# Fitting a nanobody to a DUF7352 domain

A surface that mixes aromatic rings with charged groups makes competing demands on a binder, which must cover the nonpolar atoms without stranding the polar ones away from water. Such a site, built of strands and loops, occurs on a DUF7352 domain-containing protein from unclassified Caudoviricetes. The sequence used here may be a single domain of that protein.

Target sequence: MITIWKYTVPVTDSTGFIVKDAKLICVLSAALTPNTDPRKHEIDIWVVVDRSQITEPLTVPIEIRGTGNPLFEVGDFIGTVRDGDFLVWHVFTGADFKGWKVANYG

Starting nanobody: QVQLVQSGGGLVQAGGSLRLSCAASVRRFSSLSFGWYRQAPGKQRELVADIDRDGSTDYADSGKGRFTISRDNAKNTVYLQMNRLKPEDTAVYYCHAFGPDNGEDSAWGQGTQVTVSS

Folding the sequences together gives this model.
């Protein structure tokens, strides 16, 4: 009962999502959310969950940084995404949310 | 917004059978996956069975061989056939819908009581 779920977050310095109704196993990757509105800047983040286990809701903190911006207060690196021709976002977990890039099925 | 309406629970003797139904009020039924969960008094809600969009199924050990999940895309309904019921199967049963965008596709049914007398 292991599967992949997707969450969408806005492009902001600090954001996050809540994993509920399943156990978070690991964080996979990030990509720009497809959108027809050019003013919407959002990022999709994929995670692996175990639906056979319902744990307490878990907030997954997300930190997003543009190229050239100061880099501090970040955790695990998730990915780098291009946002049109000129914007590039680097996506991390929060500083205290490390060790989630390695799958732990047990 | 997915809305789920459950029916088919009740009181049954041990060794008996029940079929639970979960009707969805959406046009996107065939794009969703579903699960049946149960929660006994004083216990956490646990997954019993699930069914993917393509009809693939999986079962928790507690109901494996006795419970069958199925879906009827024409009726927008998911079923749980429960056979050889035991007193430890007594719980409130919930259906849960989920899809590729969990934040927008997730929904719970209202719950239905199943009581198995010894």
């Amino acid at each position: 009962m292991i599967t992949i779920w997707k969450y969408t977050v806005p492009v902001t310095d600090s954001t996050g999502f809540i994993v509920k109704d399943a156990k978070l196993i690991c964080v996979l990757s990030a990509a720009l959310t497809p959108n027809t509105d050019p003013r919407k800047h959002e990022i999709d983040i994929w995670v692996v969950v175990d639906r056979s286990q319902i744990t307490e809701p878990l907030t997954v903190p997300i930190e997003i940084r543009g190229t050239g911006n100061p880099l501090f207060e970040v955790g695990d690196f998730i990915g780098t995404v291009r946002d049109g021709d000129f914007l590039v976002w680097h996506v991390f977990t929060g500083a205290d949310f490390k060790g989630w890039k390695v799958a732990n099925y047990g | 917004q997915v809305q789920l309406v459950q029916s088919g629970g009740g009181l049954v003797q041990a060794g008996g059978s029940l079929r639970l139904s979960c009707a969805a009020s959406v046009r996107r039924f065939s794009s969703l996956s579903f699960g049946w969960y149960r929660q006994a008094p004083g216990k956490q809600r646990e997954l019993v069975a699930d069914i993917d969009r393509d009809g693939s199924t999986d079962y928790a050990d507690s109901g494996k061989g006795r419970f069958t999940i199925s879906r009827d895309n024409a009726k927008n309904t998911v079923y749980l056939q429960m056979n050889r019921l035991k007193p430890e199967d007594t719980a409130v049963y919930y259906c849960h819908a989920f899809g590729p965008d969990n934040g927008e596709d997730s929904a719970w049914g209202q719950g239905t009581q199943v009581t198995v007398s010894s």

Every structure and binding effect described here is computed, and none has been measured. Residues are numbered sequentially along each chain, without an antibody numbering scheme. All mutations are in the nanobody, and each variant is built on and compared with the working design, the best one so far.

## CDR3 and the target's Trp5 strand

G103P puts proline in place of a CDR3 glycine. The glycine has no contacts that can be assigned, because the starting nanobody does not settle into a reliable position on the target. The mutation brings a large predicted gain, and the variant becomes the working design. Pro103 lies against the target's Trp5 and Tyr7. Proline restricts a backbone that glycine leaves flexible, and its ring suits aromatic neighbours, so it probably both shapes the loop and supplies a contact surface.

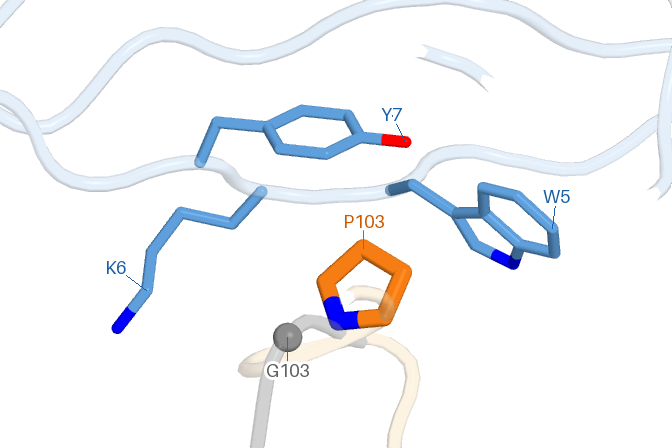
G103P beside the target's Trp5, Lys6 and Tyr7, with the old side chain gray, the new one orange and target residues blue. Here and below, any dashes link polar atoms that lie close in one sampled model; a bond that most other predictions lack is treated as absent in the text.

F98V shrinks a CDR3 phenylalanine that rests on the target's Trp5 and Arg51. The predicted gain is large, and the mutation is kept. Val98 still meets Trp5 but no longer reaches Arg51. Elsewhere, the nanobody's Leu47 leaves the target's Met1, and its Asp50 leaves Arg51. Since the design improves while shedding contacts, the likely explanation is fit: valine covers Trp5 without crowding the space toward Arg51.

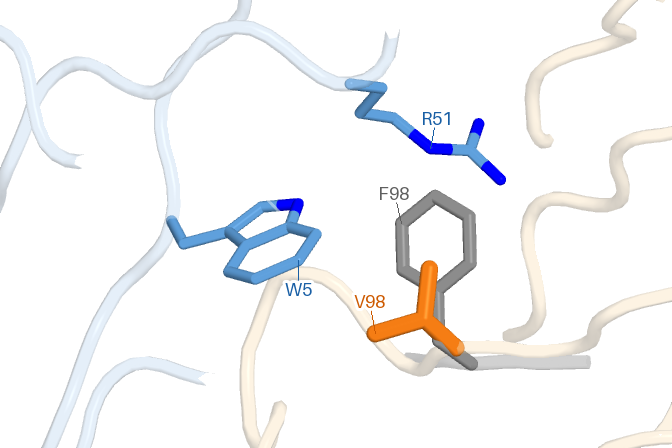
F98V with the target's Trp5 and Arg51.

G99N changes the next CDR3 residue, a glycine with no persistent contact to the target. A plain predicted gain follows, and Asn99 joins the working design. It makes no lasting contact either, but other residues shift. In the framework, Arg45 now meets the target's Ile54, and Leu47 meets its Met1 and Arg51. The nanobody's Asp50 loses Met1, and its Ser106 loses a hydrogen bond to the target's Asp21. The benefit is presumably indirect, perhaps through a change in loop shape.

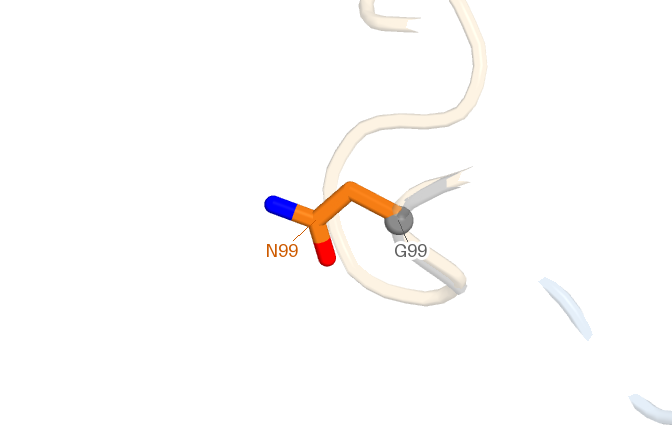
G99N, with no target residue near enough to draw.

## CDR1, CDR2 and the target's Met1 and Arg51

R28D reverses the charge of a CDR1 arginine that stands clear of the target. Predicted binding is essentially unchanged, so the working design stays. Asp28 is also out of contact, which may explain the indifference to charge. In CDR3, Glu104 gains a contact with the target's Tyr7 and Ser106 regains its bond to Asp21, without evident benefit.

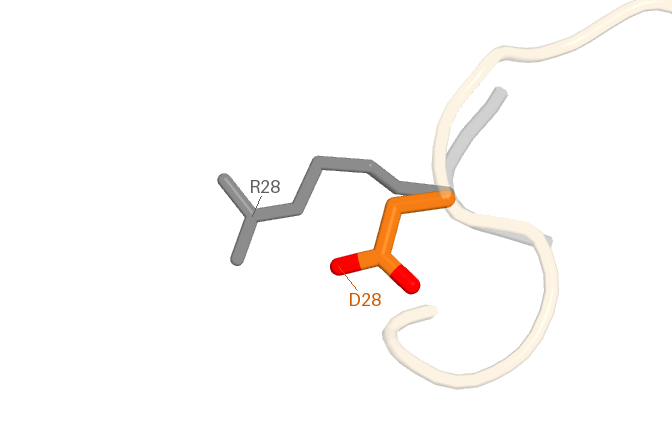
R28D, with no target residue within drawing range.

D58E lengthens a CDR2 aspartate that lies against the target's Met1 and hydrogen-bonds to its backbone. The prediction shows neither gain nor loss, and Asp58 is retained. Glutamate makes the same contact and the same bond, suggesting that the carboxylate can reach its partner from either side-chain length.

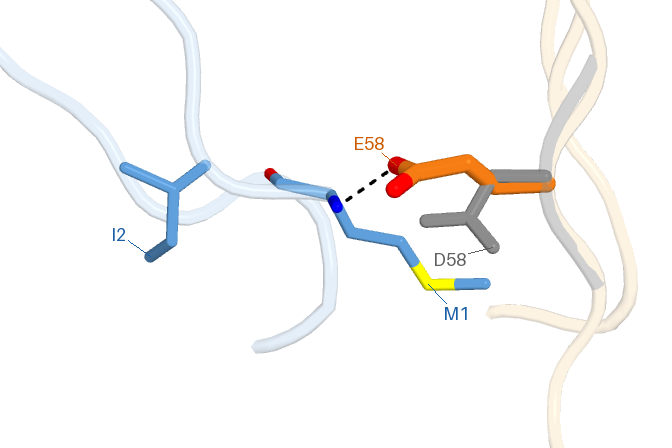
D58E next to the target's Met1 and Ile2.

S33D introduces an acid at a CDR1 serine that only grazes the target's Arg51. The variant is predicted to bind about as well and is not adopted. Asp33 remains at the fringe of Arg51 and forms no salt bridge. Opposite charges probably need a closer approach than this position allows.

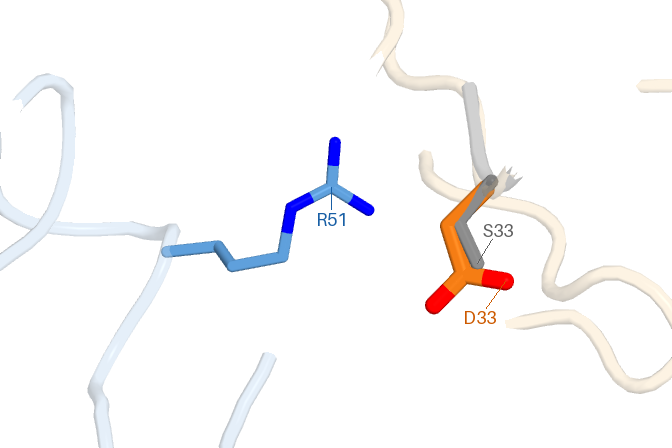
S33D and the target's Arg51.

S56I places a branched hydrocarbon at a CDR2 serine that has no regular partner on the target. No appreciable change is predicted, and the serine stays. Ile56 finds no target surface to cover. A salt bridge appears between the nanobody's Asp50 and the target's Arg51, but brings no net advantage.

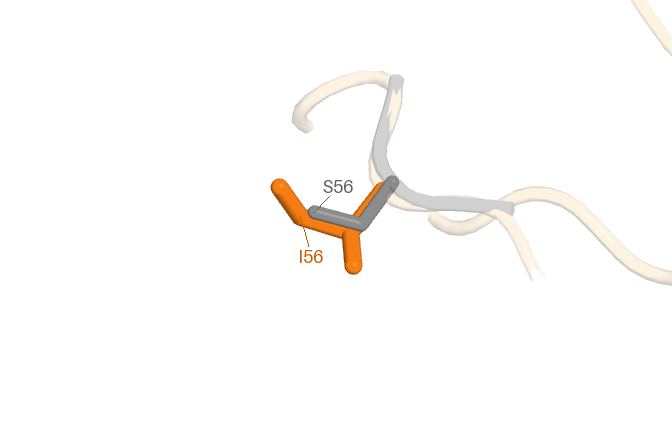
S56I, with no target residue close enough to appear.

F34S removes a CDR1 aromatic ring from a residue in marginal contact with the target's Arg51. Predicted binding holds level, leaving the working design as it is. Ser34 is equally marginal, so the ring seems to contribute little to the interface. The nanobody's Pro103 loses a contact it has by now with the target's Lys6, at no apparent cost.

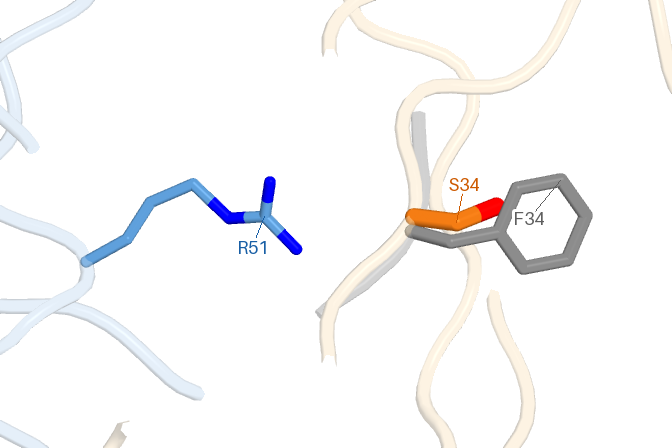
F34S near the target's Arg51.

Y59N trades a CDR2 tyrosine that skims the target's Met1 for a small amide. The result is neutral in the prediction, and the mutation is set aside. Asn59 touches Met1 just as lightly, which suggests that the interface does not depend on an aromatic ring here.

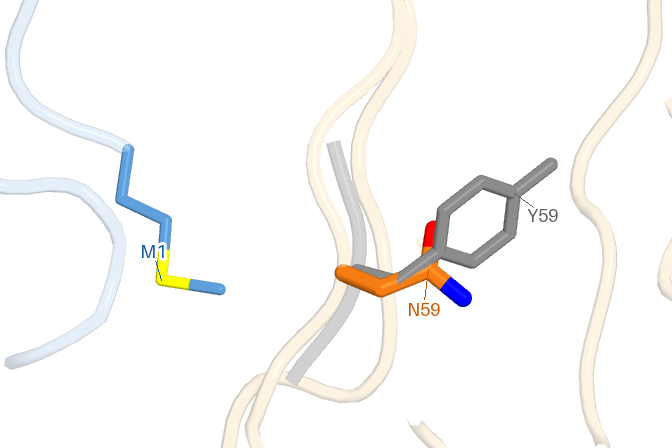
Y59N with the target's Met1.

Y59F removes only the hydroxyl from that same tyrosine at the edge of the target's Met1. Predicted binding scarcely moves, and Tyr59 remains. Phenylalanine keeps the faint contact. With both the ring and the hydroxyl dispensable, this position appears peripheral to recognition.

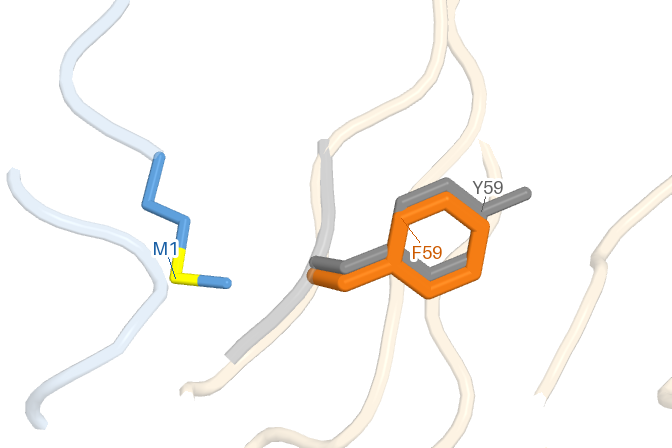
Y59F with the target's Met1.

## CDR3 and CDR1 facing Trp5, Lys6 and Arg51

V98W installs the largest aromatic side chain where CDR3's valine meets the target's Trp5. A large loss is predicted, so Val98 stays. Trp98 touches both Trp5 and Arg51, and the nanobody's Asp50 forms its salt bridge to Arg51. However, Asp58 loses its hydrogen bond to the target's Met1 backbone, His96 loses one to the target's Asp21, and Pro103 leaves Lys6. The bulky ring probably displaces the nanobody enough to disturb contacts across the site.

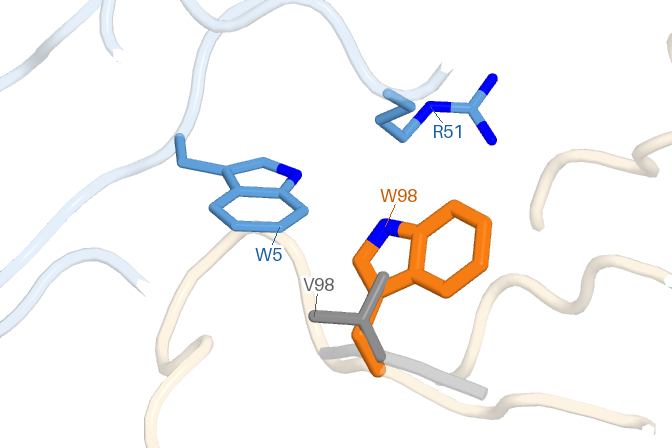
V98W with the target's Trp5 and Arg51.

S33A strips the hydroxyl from the CDR1 serine on the outskirts of the target's Arg51. It makes no real predicted difference and is not carried forward. Ala33 has the same glancing contact. Serine, aspartate and alanine perform alike, presumably because none engages the arginine closely.

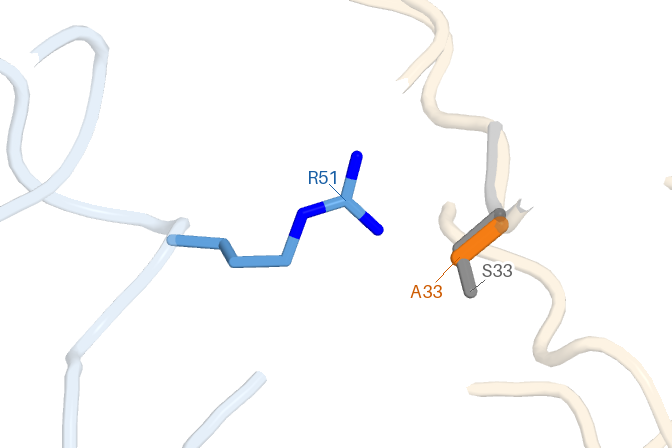
S33A and the target's Arg51.

P103K substitutes a long, positively charged side chain for the CDR3 proline, which rests against the target's Trp5, Lys6 and Tyr7. The variant suffers a large predicted loss and is dropped. Lys103 still touches both aromatic residues but not Lys6, and the hydrogen bonds from the nanobody's Asp58 to Met1 and His96 to Asp21 disappear. Releasing the backbone restraint is a likely cause, and repulsion from the target's lysine may add to it.

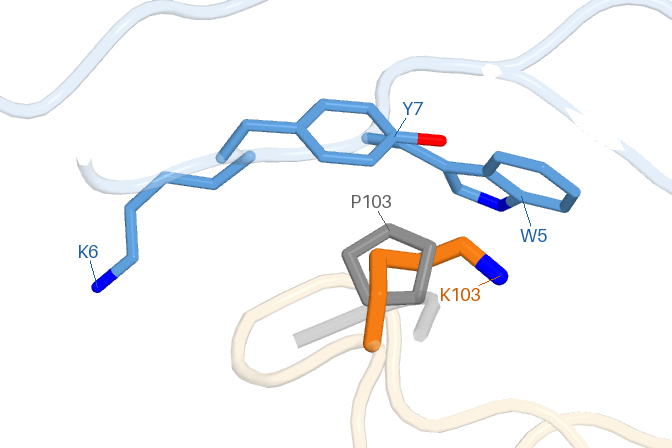
P103K beside the target's Trp5, Lys6 and Tyr7.

P103V offers a compact, nonpolar replacement for the same proline on the target's Trp5, Lys6 and Tyr7. The outcome is a plain predicted loss, and proline is retained. Val103 keeps Trp5 and Tyr7 but misses Lys6, although the nanobody's Asp101 gains a backbone hydrogen bond to that lysine. Valine is uncharged and somewhat restricts the backbone, which may be why it costs less than lysine, but it cannot reproduce proline's ring.

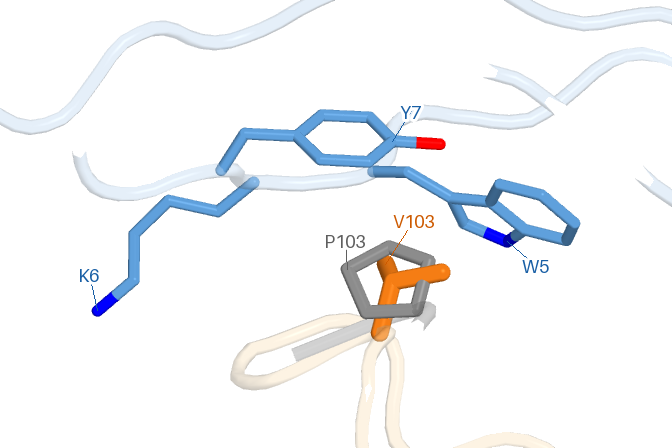
P103V beside the target's Trp5, Lys6 and Tyr7.

F34L swaps the CDR1 phenylalanine that brushes the target's Arg51 for an aliphatic residue. Predicted binding stays where it was, as does the working design. Leu34 is no more engaged with Arg51. The nanobody's Glu104 reaches Tyr7 and its Ser106 bonds to Asp21, again without benefit. Together with the serine variant, this suggests that the target is largely insensitive to side-chain size here.

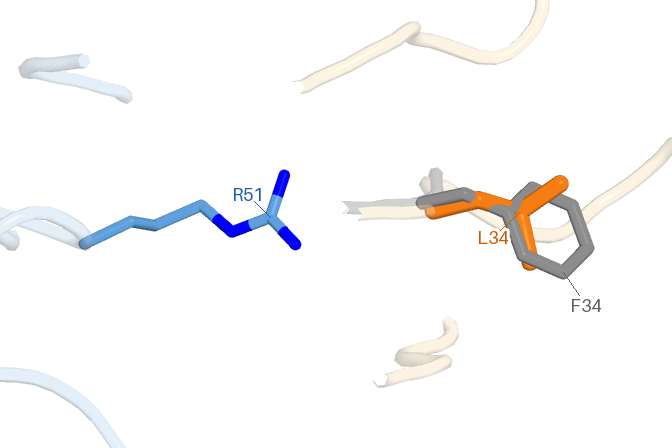
F34L near the target's Arg51.

N102D gives a negative charge to a CDR3 asparagine in slight contact with the target's Lys6. Neither a gain nor a loss is predicted, and Asn102 is kept. Asp102 stays at the periphery without forming a salt bridge. As at position 33, mere proximity to a positive residue seems insufficient to reward an acid.

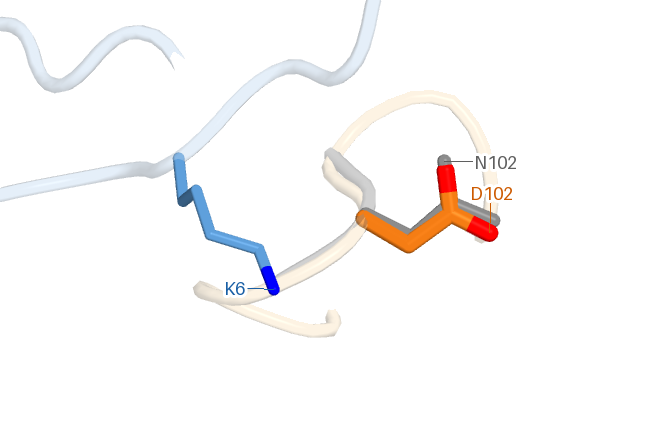
N102D and the target's Lys6.

V98Y places a phenol ring at the CDR3 valine that covers the target's Trp5. The predicted loss is large, and valine remains. Tyr98 contacts Trp5 and Arg51 and hydrogen-bonds to the arginine. The nanobody also gains the Asp50 salt bridge, the Glu104 contact with Tyr7 and the Ser106 bond to Asp21, while Asp58 loses its bond to Met1 and Pro103 leaves Lys6. Phenylalanine, tryptophan and tyrosine all reach Arg51 and all fare much worse than valine, pointing to excess bulk that added contacts cannot offset.

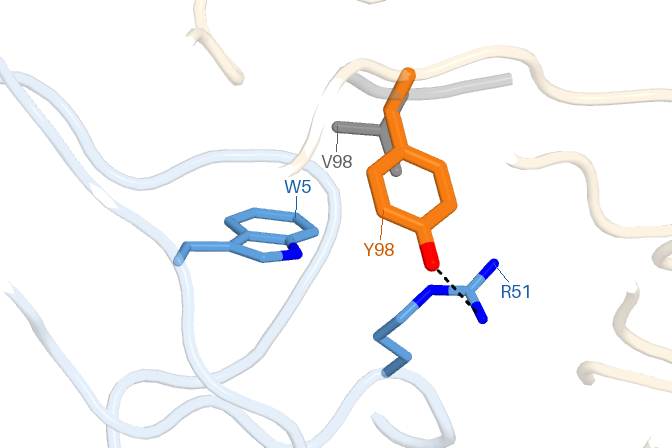
V98Y with the target's Trp5 and Arg51.

G35K adds a long, charged side chain at a CDR1 glycine that lies just within reach of the target's Arg51. This produces a large predicted loss, and the glycine stays. Lys35 presses against Arg51 and hydrogen-bonds to the target backbone at Asp21 and Arg51. The nanobody's Asp50 salt bridge and Ser106 bond appear, but Leu47 leaves Arg51, Asp58 loses its bond to Met1, and Pro103 leaves Lys6. Lysine probably intrudes on needed space and sets like charges together, though this variant cannot separate size from charge.

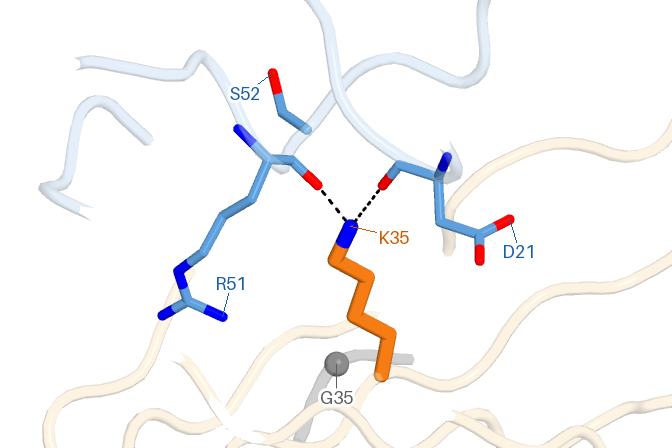
G35K with the target's Asp21, Arg51 and Ser52.

## The assembled interface

The best design carries F98V/G99N/G103P. It shows a large predicted gain over the starting nanobody, and its interface is modelled with confidence.

Final nanobody: QVQLVQSGGGLVQAGGSLRLSCAASVRRFSSLSFGWYRQAPGKQRELVADIDRDGSTDYADSGKGRFTISRDNAKNTVYLQMNRLKPEDTAVYYCHAVNPDNPEDSAWGQGTQVTVSS

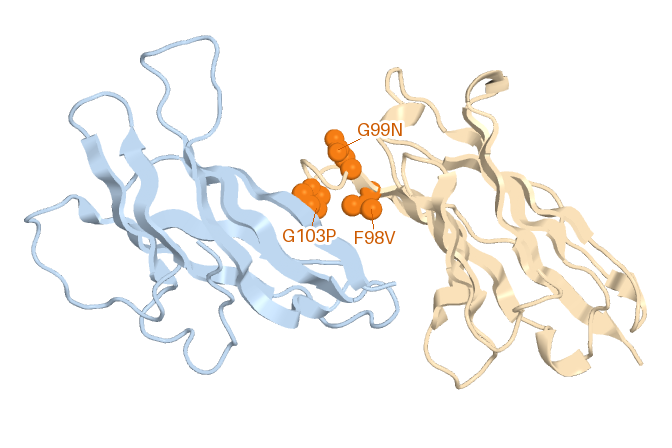
The final complex, with the target pale blue, the nanobody pale orange and side chains that differ from the start shown as orange spheres.

## What this target wants from a binder

The predictions favor a compact, restrained CDR3 against the target's Trp5, Lys6 and Tyr7. Proline is preferred at 103, where it meets that whole stretch, and the small, nonpolar valine at 98, against Trp5. Asparagine is favored over glycine at 99, apparently indirectly. Alongside them, Pro100 forms a backbone-to-backbone hydrogen bond with the target's Lys6, and Asp101 lies against that lysine.

The rest of the modelled interface combines hydrogen bonds with close contact. The nanobody's His96 and Trp108 bond to the target's Asp21, and its Tyr37 bonds to the Arg51 backbone. Tyr37, Arg45 and Trp108 gather around the target's Ile54, while Leu47 covers its Met1, Arg51 and Ser52. These nanobody residues are not varied, so their individual importance is untested. At 58, either aspartate or glutamate can bond to the Met1 backbone. That bond is missing in every variant with a large predicted loss, which makes it a useful sign of an undisturbed fit.

The predictions disfavor aromatic bulk at 98, replacement of Pro103, and lysine in place of Gly35. The substitutions tried at 28, 33, 34, 56, 59 and 102 make little difference, including acids placed loosely near positive target residues. On this surface, the predictions favor side chains that preserve the overall fit above those that simply add contacts.